Engineer: The target is the Arm DNA-binding domain-containing protein from Myroides odoratimimus: MMKTSLKIVLKKTKLSDGTYPINLRVTINRRSKFYKTPYSTAPKFWNAKVGEFTSKFPNFLQANRILSTLKQDASKVLDLMIEQEKEFTLEVFDSLLRPEKVCFNPRYPRVF

The starting antibody Fv, numbered sequentially along each chain, is: VH: QVQLVQSGAEVKKPGASVKVSCKASGYKLRFFMMHWVRQAPGQGLEWMGEIFEGVPVTNYNEKFKSRVTMTRDTSTSTVYMELSSLRSEDTAVYYCAREHFSNGLDLWGQGTTVTVSS VL: DIQMTQSPSSLSASVGDRVTITCRASQGVIWDFAWYQQKPGKAPKLLIYSAFFRYTGVPSRFSGSGSGTDFTFTISSLQPEDIATYYCQQDLTHTSTFGQGTKLEIK

All structures and binding changes here are computational predictions, not experimental observations.

What happens in the first round, with heavy F101N and light L92K?

Analyst: Predicted binding is weaker. In the parent, heavy F101 rests against target Y35, L70 and L97, while light L92 only grazes target K36. The mutant cannot be placed reliably. A small polar asparagine probably suits that hydrophobic patch poorly, but the effects of the two mutations cannot be separated.

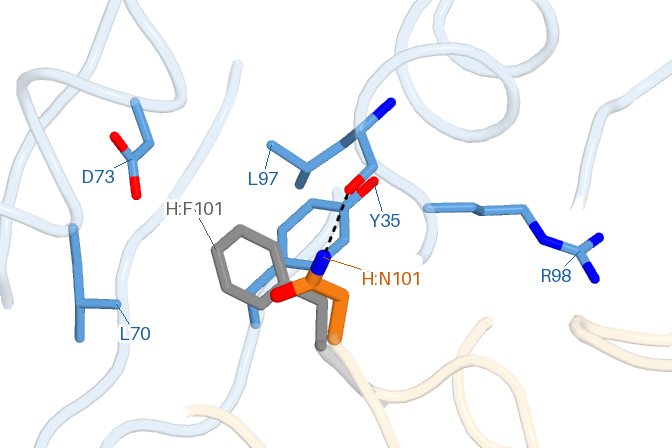
Heavy F101N with target Y35, L70, D73, L97 and R98, showing the old side chain in gray, the new in orange and target residues in blue. The close-ups each come from a single predicted structure, whose polar contacts are dashed; the discussion ignores those that don't recur across predictions.

Engineer: What about heavy H100G?

Analyst: It is predicted to impair binding. The histidine lies against target L97, and the mutant's pose is uncertain. Glycine removes that side chain and may also loosen CDR-H3.

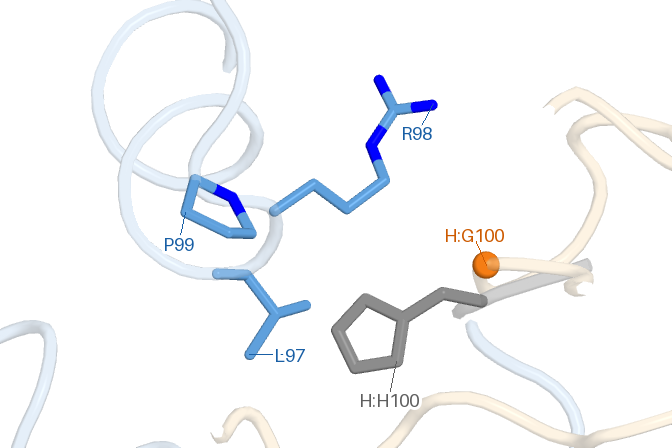
Heavy H100G with target L97, R98 and P99.

Engineer: And light D91P?

Analyst: The modelled interface deteriorates. This CDR-L3 aspartate forms a salt bridge with target K36. No dependable pose emerges for the mutant, but proline lacks the charge and could distort the loop.

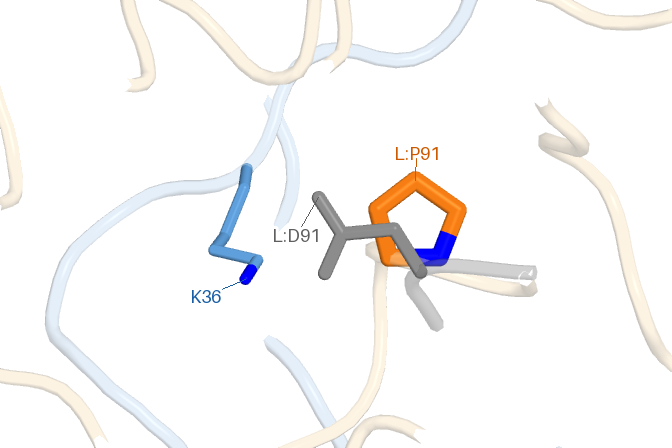
Light D91P with target K36.

Engineer: How does light D91W fare at the same position?

Analyst: It is also predicted to be damaging, again with no clear binding geometry. Two very different replacements both give up the negative charge, suggesting that the bridge to target K36 matters.

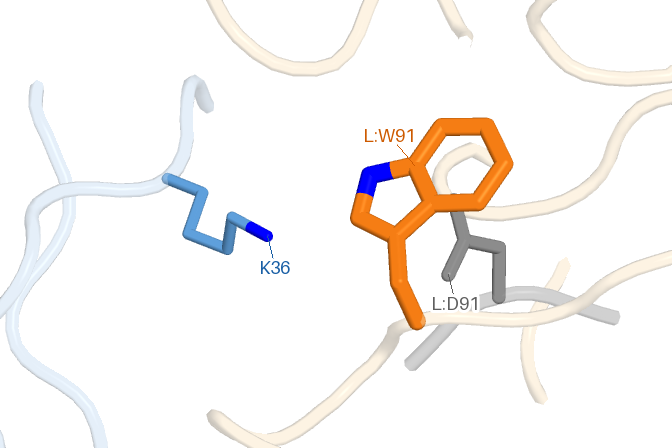
Light D91W with target K36.

Engineer: What comes of heavy S102E together with light W31H?

Analyst: The pair is predicted to destabilize the complex. Heavy S102 touches target Y35 and hydrogen-bonds to the backbone of target K36, whereas light W31 merely brushes target S32 and K33. Glutamate may be too large so near the target backbone, though with an unresolved pose and two mutations, the cause stays open.

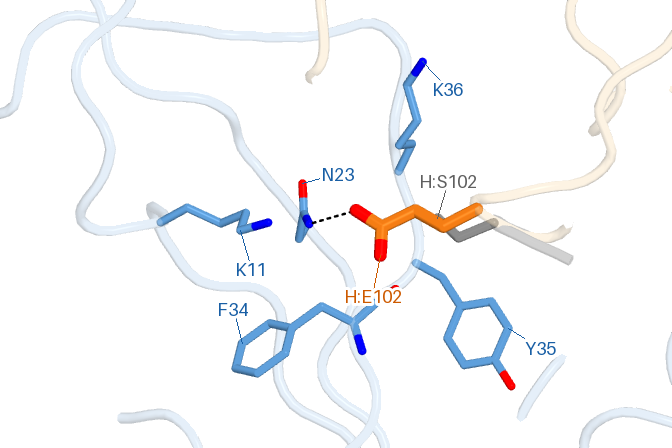
Heavy S102E with target K11, N23, F34, Y35 and K36.

Engineer: What does heavy M33Y do in CDR-H1?

Analyst: The modelled interface improves, and this becomes the parent. Methionine has no consistent target contact, but tyrosine lies against target K36 and P38 and hydrogen-bonds to the backbone of target T37. Its ring and hydroxyl seem to supply packing and a polar anchor together. Nearby, heavy V55 trades contact with target P38 for target Q62.

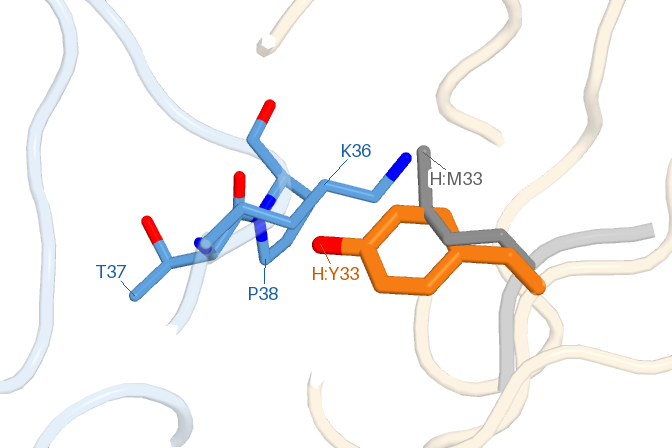
Heavy M33Y with target K36, T37 and P38.

Engineer: How about heavy F101M with heavy S102G?

Analyst: Predicted binding is stronger, so both carry forward. Methionine keeps the contacts with target Y35, L70 and L97, and its backbone now hydrogen-bonds to that of target K36. Glycine gives up serine's contacts and only skims that lysine.

Elsewhere, heavy E99 gains packing against target K36 and light W31 against target F34. Light Y49 gains a hydrogen bond to target D94, while heavy H100 loses one to the backbone of target L97. Added flexibility may let the loop settle better, but neither mutation can take the credit alone.

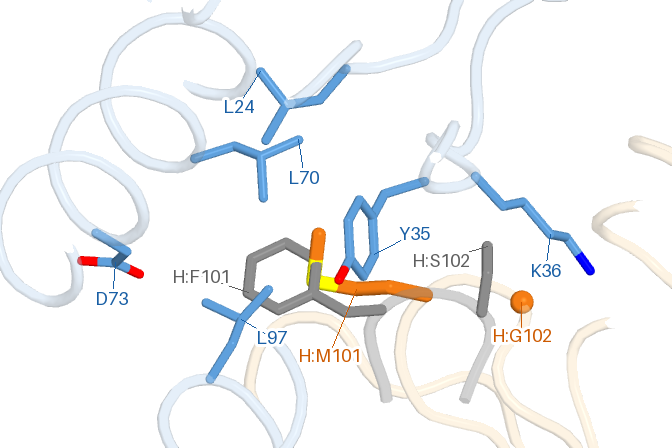
Heavy F101M and S102G with target L24, Y35, K36, L70, D73 and L97.

Engineer: What follows from heavy G104R?

Analyst: Predicted binding is much weaker. The glycine makes only glancing contact with target R98, and the mutant has no trustworthy pose. CDR-H3 may lack room for a long side chain here.

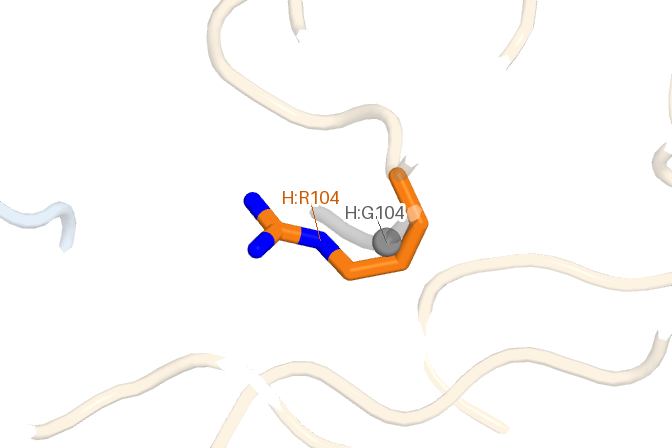
Heavy G104R, with no target residue near enough to be drawn.

Engineer: And light Y49Q, in the framework?

Analyst: It is predicted to impair binding. Tyrosine both presses against target D94 and hydrogen-bonds to it. Glutamine bonds to target D94 and R98 but loses the packing, and light F53 also loses contact with target D94. The added polar contact apparently cannot replace the ring.

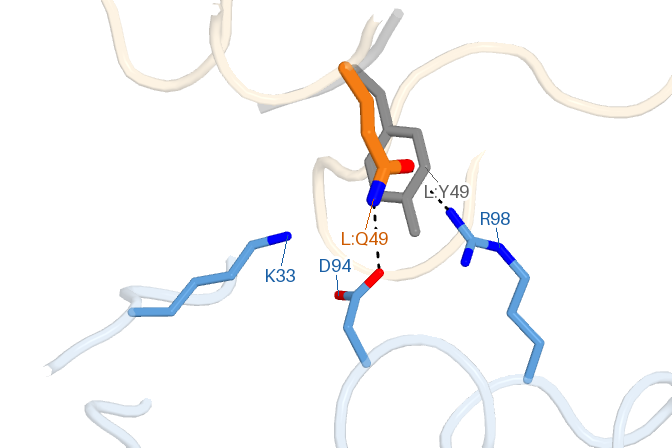
Light Y49Q with target K33, D94 and R98.

Engineer: What about light Y55F?

Analyst: It is predicted to be tolerated, with no clear gain, so the parent stays. Phenylalanine sits against target R98, which tyrosine only brushes. The hydroxyl appears dispensable.

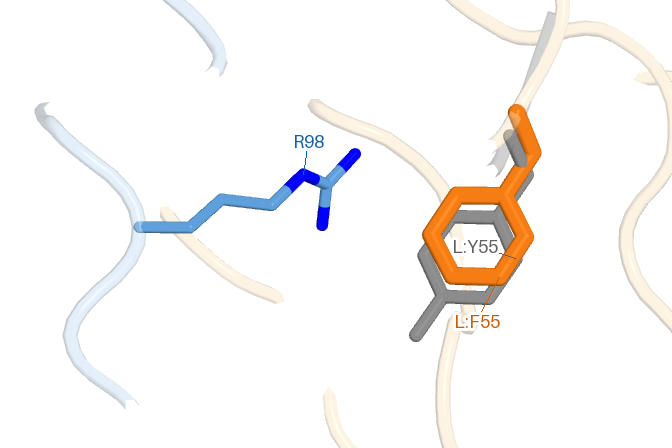
Light Y55F with target R98.

Engineer: How does the round with heavy D106W go?

Analyst: The modelled interface deteriorates sharply. The aspartate's salt bridge to target R98 disappears, tryptophan finds no lasting contact, and the pose shifts. Heavy M101 loses its packing with target Y35 and its backbone bond to target K36, and heavy E99 loses packing with that lysine. New contacts from heavy H100 and N103 do not compensate. The aspartate probably helps hold CDR-H3 in position.

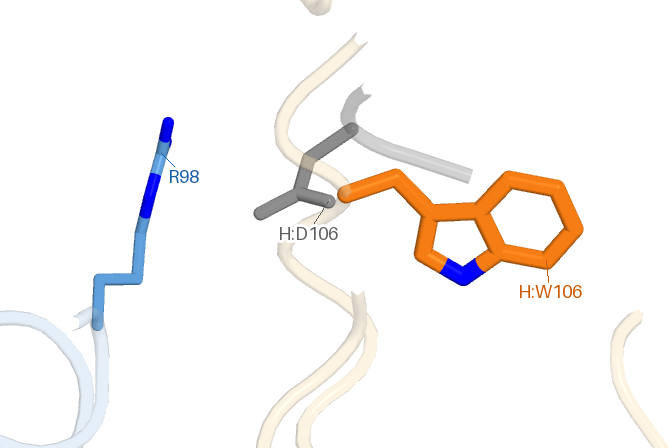
Heavy D106W with target R98.

Engineer: And heavy G102P?

Analyst: It is predicted to be severely damaging. Glycine hardly touches target K36, and the mutant's placement is uncertain, so contacts explain little. Proline's rigid ring may prevent the conformation that lets neighbouring heavy M101 bond to the target backbone.

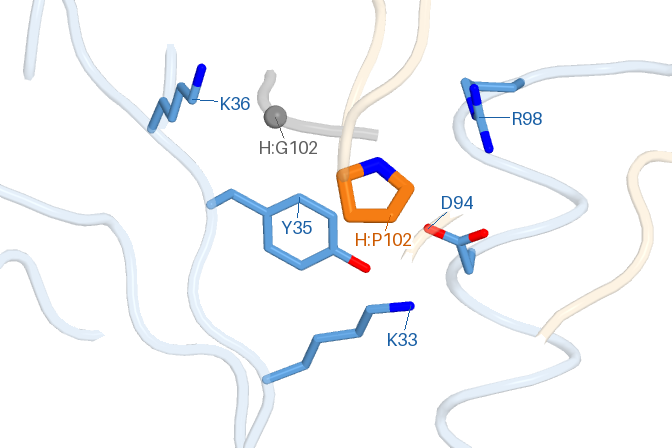
Heavy G102P with target K33, Y35, K36, D94 and R98.

Engineer: What does light T56E do?

Analyst: Predicted binding is essentially unchanged, and the parent is kept. Neither side chain engages the target consistently from this CDR-L2 position, which probably explains why the added charge matters little.

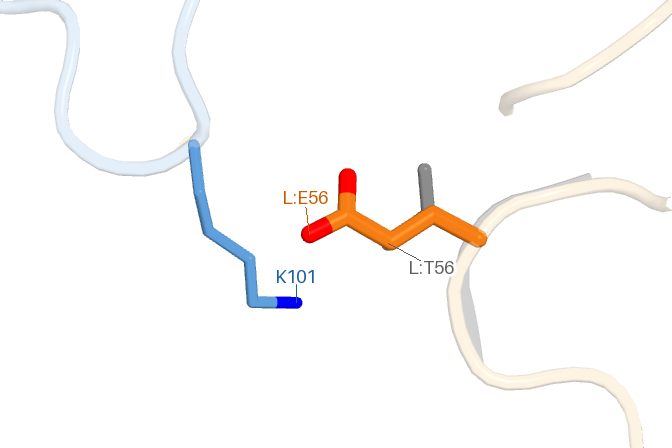
Light T56E with target K101.

Engineer: How about heavy R98Y?

Analyst: It is predicted to stabilize the complex and becomes the parent. The arginine, which pairs with target E100 in the starting design, has no stable partner by this stage. Tyrosine rests on target P99, plausibly because aromatic rings pack well against proline. Heavy L29 also reaches that proline and heavy M101 gains target L24, although heavy R30 comes near the similarly charged target K76.

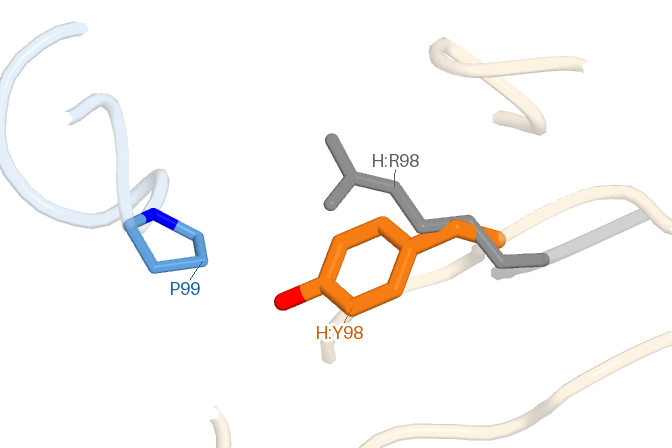
Heavy R98Y with target P99.

Engineer: What does heavy G104R do on this parent?

Analyst: Once more, it is predicted to impair binding greatly. Where glycine just skims target R98, arginine makes a salt bridge to target D94 and a hydrogen bond to its backbone, but the pose moves. Despite some gains elsewhere, heavy E99's packing and heavy M101's backbone bond with target K36 are lost, as is heavy N103's bond to target K33. Accommodating arginine seems to cost more than its bridge returns.

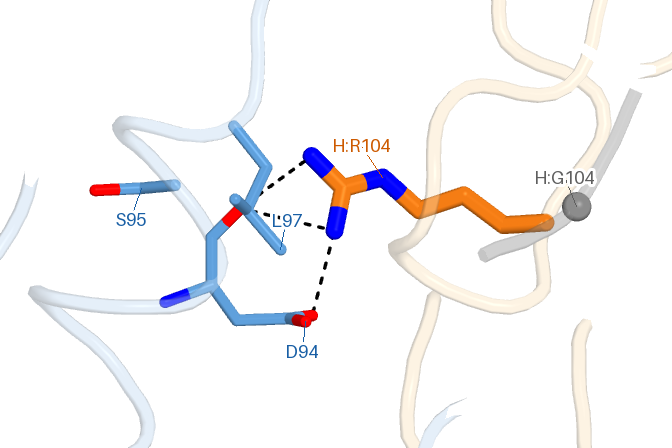
Heavy G104R with target D94, S95 and L97.

Engineer: And heavy N103D?

Analyst: Predicted binding is far weaker. Asparagine hydrogen-bonds to target K33 and D94 and lies against target Y35. Aspartate forms salt bridges with target K33 and R98, but puts its negative charge beside target D94. Heavy E99, M101 and D106 also lose some packing. This site of mixed charge probably favors a neutral amide, which can both donate and accept hydrogen bonds.

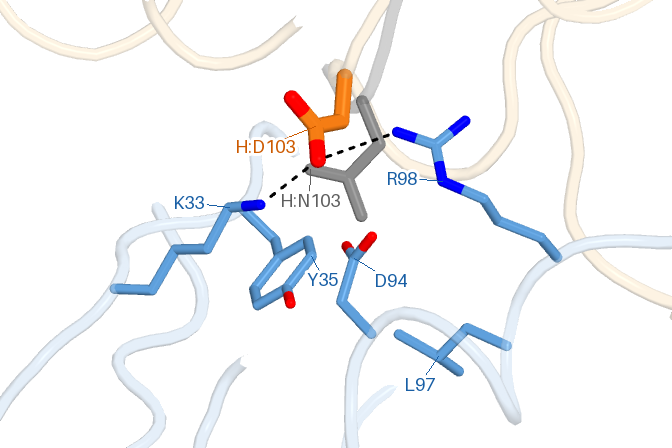
Heavy N103D with target K33, Y35, D94, L97 and R98.

Engineer: What about light T93A?

Analyst: The modelled interface deteriorates, so the parent stands. Threonine touches target L15, while alanine touches both target L15 and P21. Light H94 also gains target L15, and heavy R30 is no longer close to target K76, but heavy M101 loses target L24. These mostly favorable-looking changes do not readily explain the result.

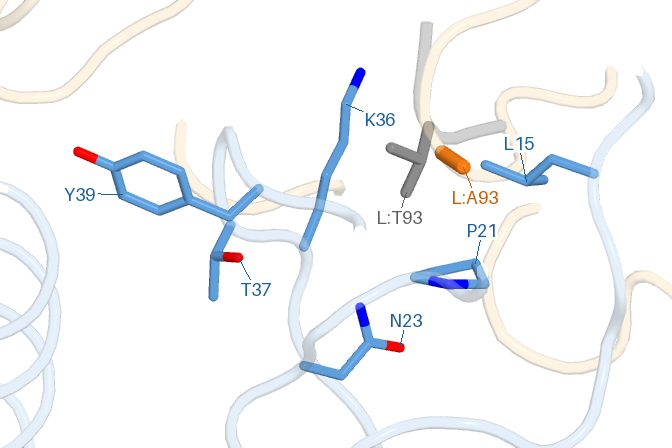
Light T93A with target L15, P21, N23, K36, T37 and Y39.

Engineer: Which design is best overall?

Analyst: It carries heavy M33Y, R98Y, F101M and S102G, with the light chain unchanged. Its interface is confidently modelled, and predicted binding is far stronger than at the start: VH: QVQLVQSGAEVKKPGASVKVSCKASGYKLRFFYMHWVRQAPGQGLEWMGEIFEGVPVTNYNEKFKSRVTMTRDTSTSTVYMELSSLRSEDTAVYYCAYEHMGNGLDLWGQGTTVTVSS VL: DIQMTQSPSSLSASVGDRVTITCRASQGVIWDFAWYQQKPGKAPKLLIYSAFFRYTGVPSRFSGSGSGTDFTFTISSLQPEDIATYYCQQDLTHTSTFGQGTKLEIK

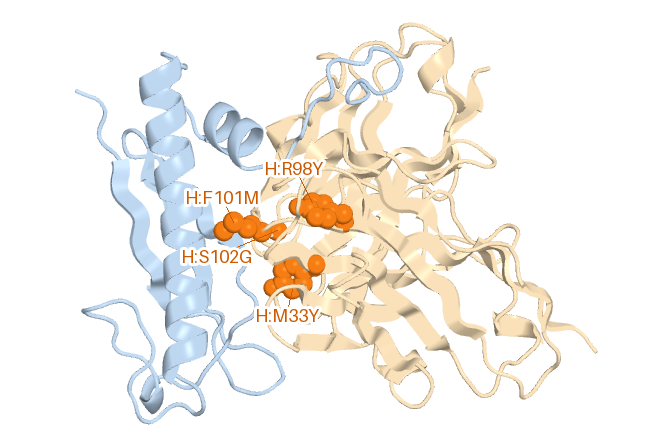
The whole final complex, with the target pale blue, the binder pale orange and side chains that differ from the start as orange spheres.

Engineer: What does this target want from a binder?

Analyst: The predictions favor surrounding target K36 with acidic side chains, at heavy E50, heavy E99 and light D91, while pairing with its backbone through heavy 101. That position suits a hydrophobic side chain reaching target L24, Y35, L70 and L97, with methionine followed by glycine the best combination tried. Tyrosines are favored at heavy 33 and 98, against target P38 and P99 respectively.

Around target K33, D94 and R98, they favor a neutral amide at heavy 103, an acid at heavy 106 and tyrosine at light 49. Heavy H100 and light T93 are worth keeping, while light 55 and 56 tolerate the changes tried.

They argue against proline at heavy 102, arginine at heavy 104, a negative charge beside target D94, and removing the acids at light 91 or heavy 106. A new salt bridge is not expected to help when it displaces CDR-H3 or brings like charges together.